Scientist: Our target is a GIY-YIG nuclease family protein, possibly just one domain of it.

Target sequence: MAKEYFVISVNHTTRHNRYIILWAENDAGYCGRIEAAGRYAEDRILSHLRYYNSGCDTVAVPCEVLERFAEPVEKKFFDTEGGKWVINCRKNWLEILKHTICKPQHKPEPEYKGSRRKQEA

Starting minibinder, 71 residues: QKFSKKTLEIIKEIKELLKKHPYAQIIPGVSKFNPDIVVIFITFPDGASAEIKKGENEKEKIKKLKEYVSQ

A model of the two together, with the target as the first chain:
């Protein structure tokens, strides 16, 4: 059975986001909850690594990695029934970066609460 | 990414609604494999979020966004 991957938006997840932003299916936008996230086949990810695992914009990880620490949240807005989201914190990013499909083309510099801030006084 | 005039007008309207929410994000996305699919993801720091898909109930979703930010 082929492995499936979530694509994580490194560039759109900022220190102000409580949760890590994921790609929806078919590259068609973004989401927060795992239930809405695209499950990408390994061969699709490997065929376009500069797109799905660039490091600066995206990293691709096996779905099970995020499923281990996704946490339920209440419905906030619009049509979602809530679902499971991944908290944007140092611990989770360290684990994510250990399990990227391969070494990203550029070094990921994720932002989370407590990460280095641009122009911090 | 290249967006139609209508899509840019929608983004501009959303920016106006969110002008007092500096950490809210408007993240437009275009499918690599089907470039006619445009989705605008709106998210707030606490995880409140919405997807506005081109051609799918845009006015209704913008109205709901307006109601949310007016609370």
């Amino acid at each position: 059975m082929a492995k499936e991957y979530f694509v994580i938006s490194v560039n759109h997840t900022t220190r102000h986001n409580r949760y890590i932003i994921l790609w929806a299916e078919n590259d068609a936008g973004y989401c927060g909850r795992i239930e809405a996230a695209g499950r990408y086949a390994e061969d699709r990810i490997l065929s376009h690594l500069r797109y799905y695992n660039s490091g600066c914009d995206t990293v691709a990880v096996p779905c099970e990695v995020l499923e281990r620490f996704a946490e339920p949240v209440e419905k906030k807005f619009f049509d979602t029934e809530g679902g499971k989201w991944v908290i944007n914190c140092r611990k989770n990013w360290l684990e994510i970066l250990k399990h990227t499909i391969c070494k990203p083309q550029h070094k990921p510099e994720p932002e989370y609460k407590g990460s280095r801030r641009k122009q911090e006084a | 990414q290249k967006f139609s005039k209508k899509t840019l007008e929608i983004i501009k309207e959303i920016k106006e609604l969110l002008k007092k929410h500096p950490y809210a994000q408007i993240i437009p996305g275009v499918s690599k494999f089907n470039p006619d699919i445009v989705v605008i993801f709106i998210t707030f720091p606490d995880g409140a979020s919405a997807e506005i898909k081109k051609g799918e109930n845009e006015k209704e979703k913008i109205k709901k966004l307006k109601e949310y930010v007016s609370q």

Where does the binder sit?

Colleague: Mostly against loops. Its first strand meets target H12, N17 and Y30, the following loop reaches target N26 to A28, H48 and Y51, and its second strand covers target I21, Y30 and C31. Its third strand and second helix rest on target F77 and F78. All structures and binding outcomes here are computed, with no experiment behind them.

Scientist: What happens in a trial of K32->Q, P45->A and D46->S?

Colleague: Predicted binding is much weaker. Binder Q32 gives up the lysine's packing on target Y51, and A45 loses the proline's backbone hydrogen bond with target R18. Binder position 46 is marginal either way. Proline's rigidity may hold that loop in place, though the swaps can't be judged separately.

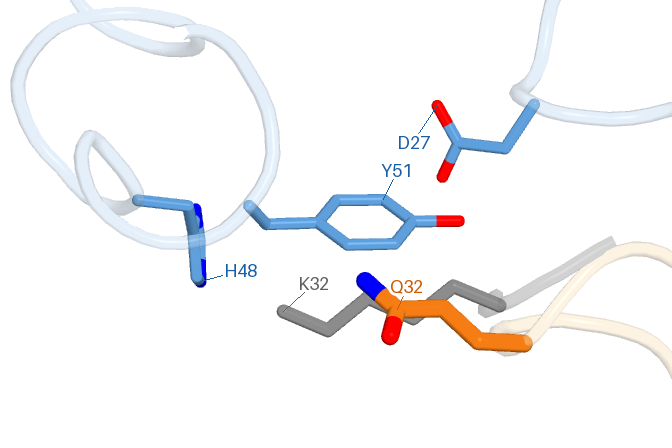
K32->Q near target D27, H48 and Y51, with the old side chain gray, the new one orange and target residues blue. In every panel, a dashed line is a polar contact in that particular model; some don't hold up in repeat predictions, and the text doesn't count them.

Scientist: And F41->Y with Y68->E?

Colleague: The pair is predicted to strengthen binding. In the binder's second strand, Y41 trades contact with target I21 for a hydrogen bond to the target G32 backbone, while staying on Y30 and C31. Binder E68, in the second helix, lies against target F77 and now F78. This becomes the best design so far, the base for further swaps.

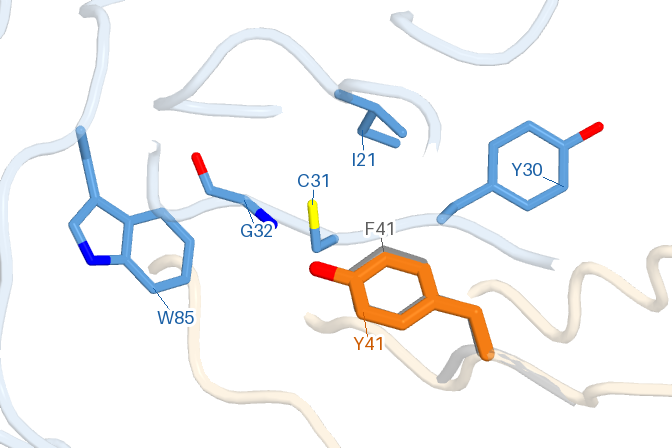
F41->Y beside target I21, Y30, C31 and G32.

Scientist: How about S31->Y, G47->S and K64->W?

Colleague: They are predicted to destabilize the complex severely, leaving no reliable binding arrangement. Binder S31 had hydrogen-bonded to the target N26 backbone, G47 had grazed target Y19 and W85, and K64 had no lasting contact. Every swap adds bulk, so crowding is plausible.

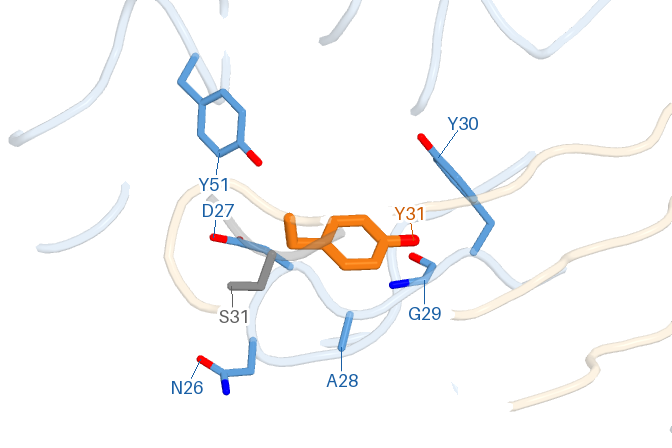
S31->Y near target N26, D27 and A28.

Scientist: What about Q25->N with P45->A?

Colleague: That is predicted to be very harmful, and the binder's placement becomes uncertain. Its Q25 had hydrogen-bonded to target N17 and the H12 backbone. Asparagine, one carbon shorter, may not reach them, but removing the proline could also explain it.

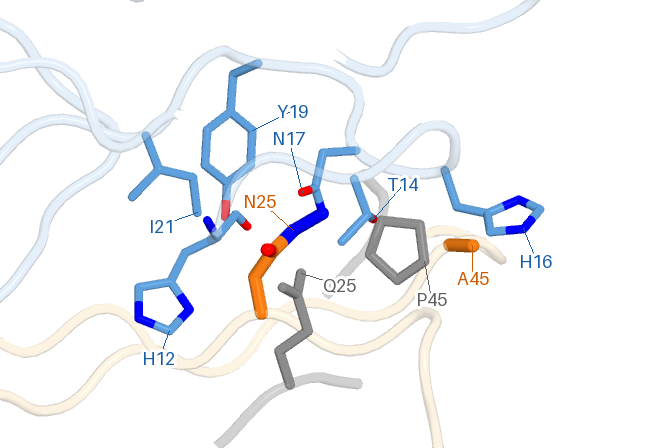
Q25->N and P45->A near target H12, H16 and N17.

Scientist: Suppose we take I27->V and P45->E?

Colleague: The design is predicted to bind far worse. Binder V27 still touches target H12 and Y30, while E45 rests on target H16 and loses the backbone bond with R18. Replacing the proline again accompanies a large drop.

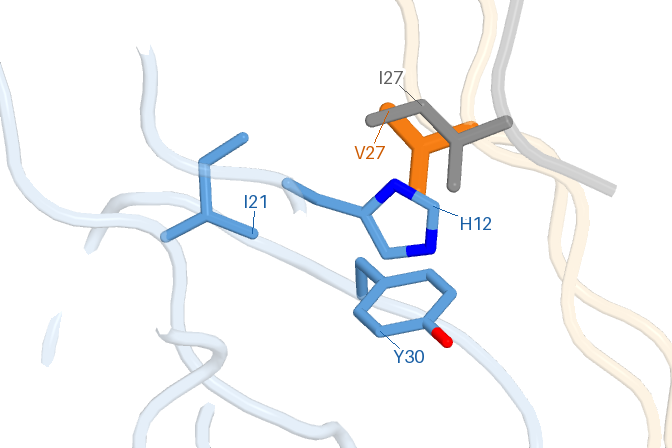
I27->V beside target H12, I21 and Y30.

Scientist: What do N34->H and E51->L do?

Colleague: They are predicted to stabilize the complex, and both are kept. Binder H34 just brushes target N26. Binder L51 skims target A28 to Y30 and D79, where glutamate only grazed Y30. Removing a charge there might help, but such light contacts explain little, and binder Y41 even loses its bond to target G32.

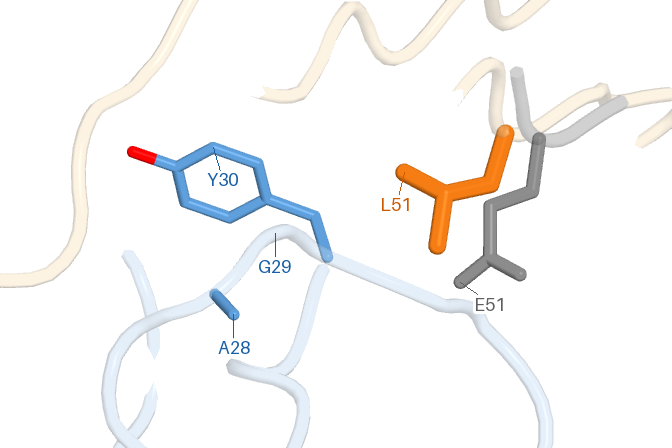
E51->L near target A28, G29 and Y30.

Scientist: And S4->D, S31->P and A50->I?

Colleague: Predicted binding is stronger, giving a new best design so far. Binder P31 forfeits serine's hydrogen bond but sits against target D27 and A28, and neighbouring K32 gains a backbone hydrogen bond to target Y51. Proline may preshape this loop. Binder I50 puts a larger hydrophobic group on target F78 and leaves D79, while D4 makes no lasting contact.

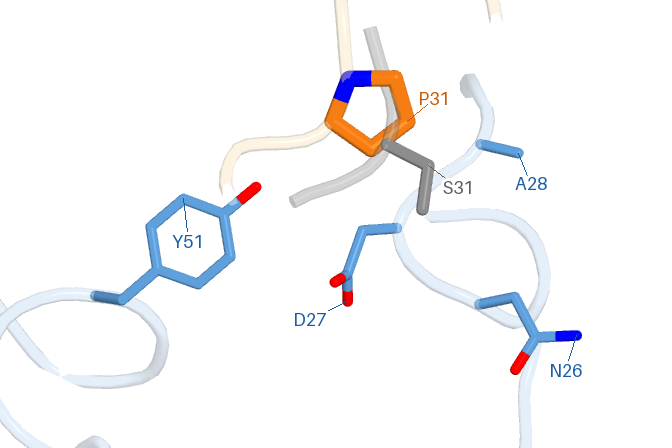
S31->P beside target N26, D27 and A28.

Scientist: How do Y23->Q, P31->W and Y41->F fare?

Colleague: They are predicted to weaken binding sharply. Binder Q23 stays on target H16, and F41 keeps tyrosine's packing. Binder W31 spreads over target W23 and D27 to Y30, hydrogen-bonding to the D27 backbone, although binder V39 leaves target G29. The contacts don't explain the drop: more touching needn't mean a better fit.

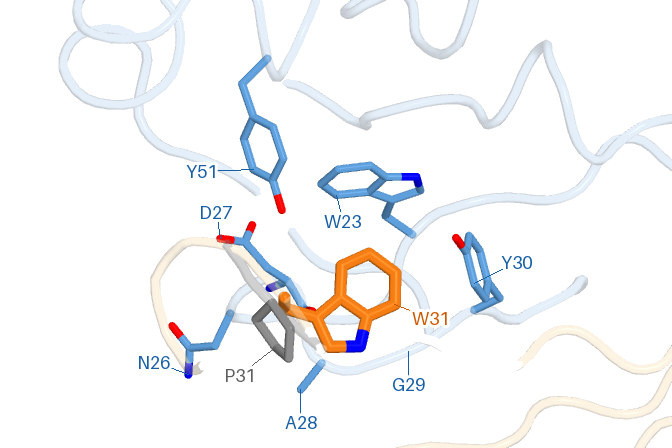
P31->W among target W23, D27, A28, G29 and Y30.

Scientist: What of P31->S, G47->E and K61->A?

Colleague: The set is predicted to be strongly harmful. Binder S31 recovers its bond to the target N26 backbone, and E47 leans on target F77, but A61 loses lysine's salt bridge with target D79. That loss may count, as may a charged side chain replacing glycine beside aromatic rings.

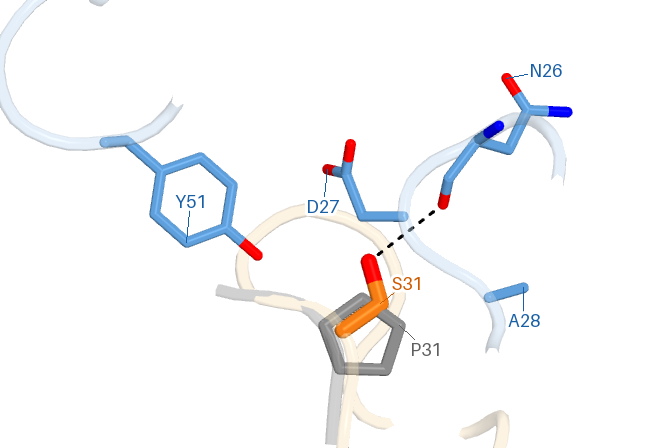
P31->S beside target N26, D27 and A28.

Scientist: And P31->L with E68->Y?

Colleague: This is predicted to bind worse. Both new residues keep their predecessors' partners, target D27 and A28 for L31 and target F78 for Y68. The losses lie elsewhere: binder K32, K61 and K64 give up their links to target Y51, D79 and F78, respectively, suggesting a shifted fit.

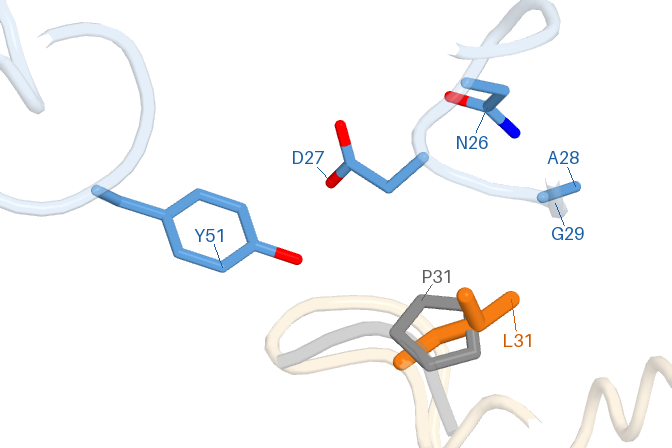
P31->L beside target D27, A28 and Y51.

Scientist: What comes of H34->V, S49->E and L51->I?

Colleague: Predicted binding is weaker. In the binder's third strand, E49 hydrogen-bonds with target G32, D79 and T80, and I51 adds a backbone bond to D79. However, binder V34 drops away from target N26, and K32 loses its backbone bond to target Y51. The loop's losses may outweigh the strand's gains.

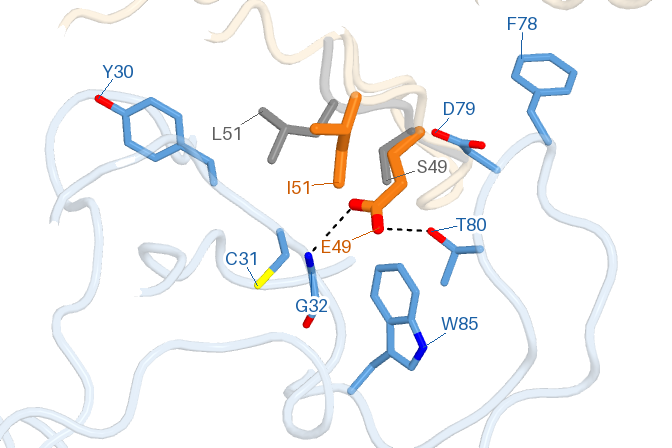
S49->E and L51->I near target G32, D79 and T80.

Scientist: What about V39->S and E68->Y?

Colleague: They are predicted to destabilize the complex. Binder S39 hardly reaches target A28 and G29, which valine covered, so a branched side chain may fill that space better. Binder Y68 stays on target F78, but again K61 loses its salt bridge with target D79. New hydrogen bonds to target Y19 and G32 apparently don't compensate.

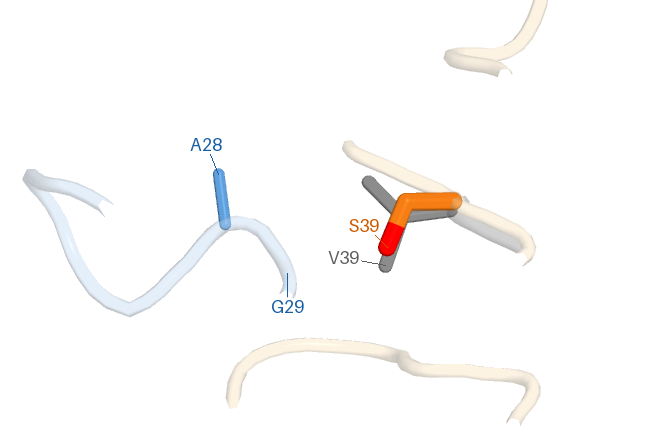
V39->S beside target A28 and G29.

Scientist: And I27->V, G47->P and L51->I?

Colleague: Predicted binding is far weaker. Binder P47 and I51 gain packing, on target Y19 and F77 and on target Y30, respectively. But the shorter V27 loses target Y30, and binder Q25 loses its bond to the target H12 backbone, so the first strand may be loosening.

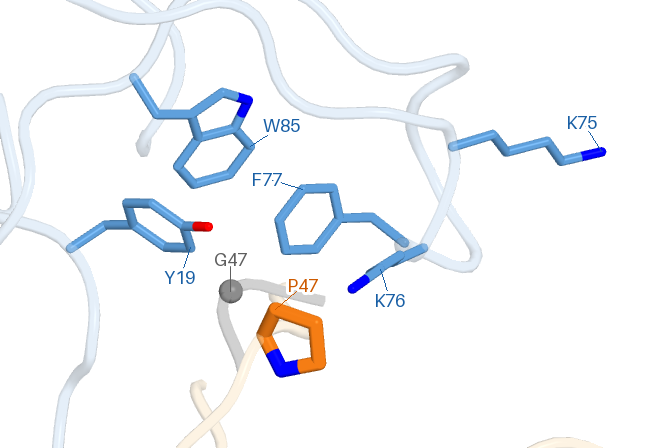
G47->P near target Y19, F77 and W85.

Scientist: How does F33->W with E68->L compare?

Colleague: It is predicted to be harmless but no improvement, so it isn't kept. Binder W33 lies on target H48 and Y51 as phenylalanine did, suggesting either ring serves. Binder L68 only skims target F78, where glutamate sat more closely.

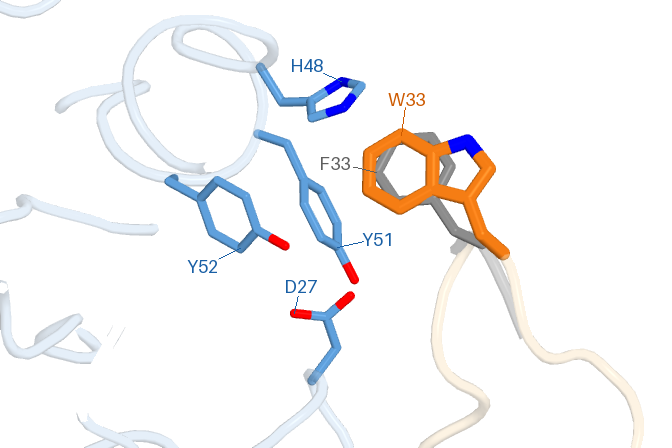
F33->W beside target H48 and Y51.

Scientist: What about F44->N, G47->E and L51->F?

Colleague: These are predicted to weaken binding greatly, with no dependable placement for the binder. Its F44 had rested on target F78, and asparagine lacks that hydrophobic surface. Binder G47 and L51 had only light contacts, so their larger replacements may not fit.

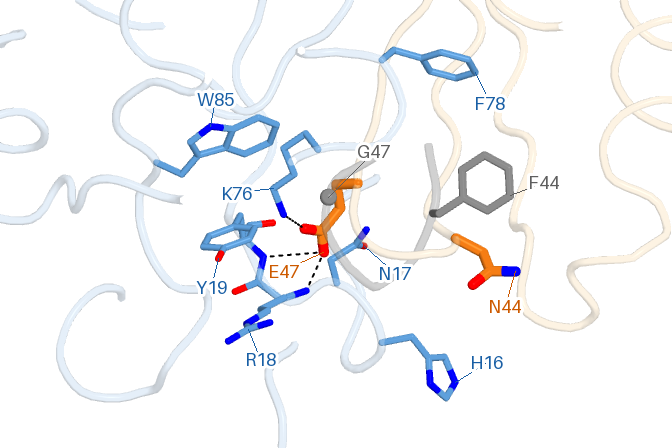
G47->E and F44->N near target Y19, F78 and W85.

Scientist: And G29->D with V39->T?

Colleague: The pair is predicted to be helpful, and both carry forward. Binder D29 reaches target Y30, where glycine had no lasting contact. Binder T39, branched like valine, still covers target A28 and G29. Binder H34 also settles onto target N26 and D27, hydrogen-bonding to N26, though P31 leaves target A28.

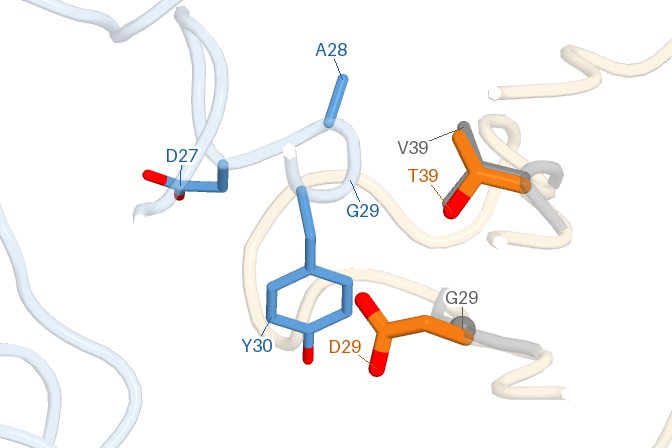
V39->T and G29->D near target A28, G29 and Y30.

Scientist: What do Y41->F and S49->N change?

Colleague: Predicted binding is about the same, so neither is kept. Binder F41 retains target I21, Y30 and C31 without the hydrogen bond to G32, and N49, like serine, only brushes the target. The ring seems to matter more than its hydroxyl.

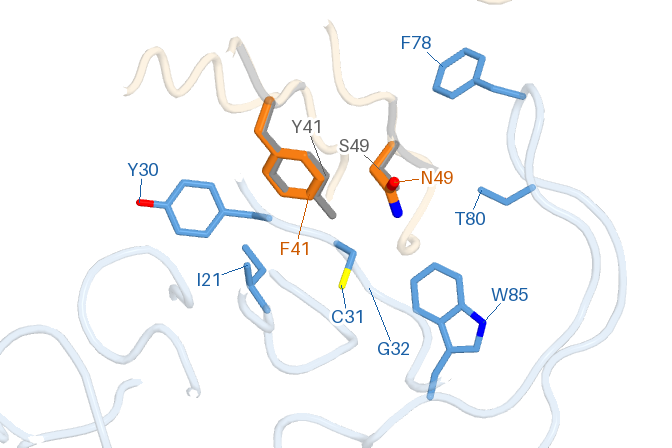
Y41->F and S49->N near target I21, Y30, C31 and G32.

Scientist: Which design comes out on top?

Colleague: The one carrying S4->D, G29->D, S31->P, N34->H, V39->T, F41->Y, A50->I, E51->L and Y68->E. It is predicted to bind far better than the start, with a confidently modelled interface.

Its sequence: QKFDKKTLEIIKEIKELLKKHPYAQIIPDVPKFHPDIVTIYITFPDGASILIKKGENEKEKIKKLKEEVSQ

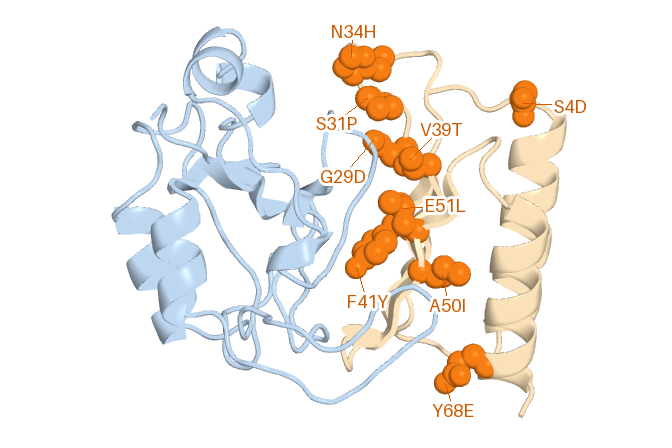
The final complex, with the target pale blue, the binder pale orange and side chains that differ from the start as orange spheres.

Scientist: So what does this target want from a binder?

Colleague: Swaps came in groups, so individual credit is inferred. The predictions favor binder Q25 bonding to target H12 and N17, with I27 and D29 against target Y30. They favor a branched residue at binder 39 over target A28 and G29, and an aromatic ring at 41 on target I21, Y30 and C31. In the loop between, they favor P31, K32, an aromatic at 33 and H34, facing target N26, D27, H48 and Y51. They also favor binder P45 at target R18, and hydrophobic A48, I50 and L65 against target F77 and F78.

On the binder, the predictions argue against replacing P45 or G47, shortening Q25 or I27, putting bulky residues at 31, or restoring tyrosine at 68. Extra contacts are no reason to keep a swap when the overall predicted fit suffers.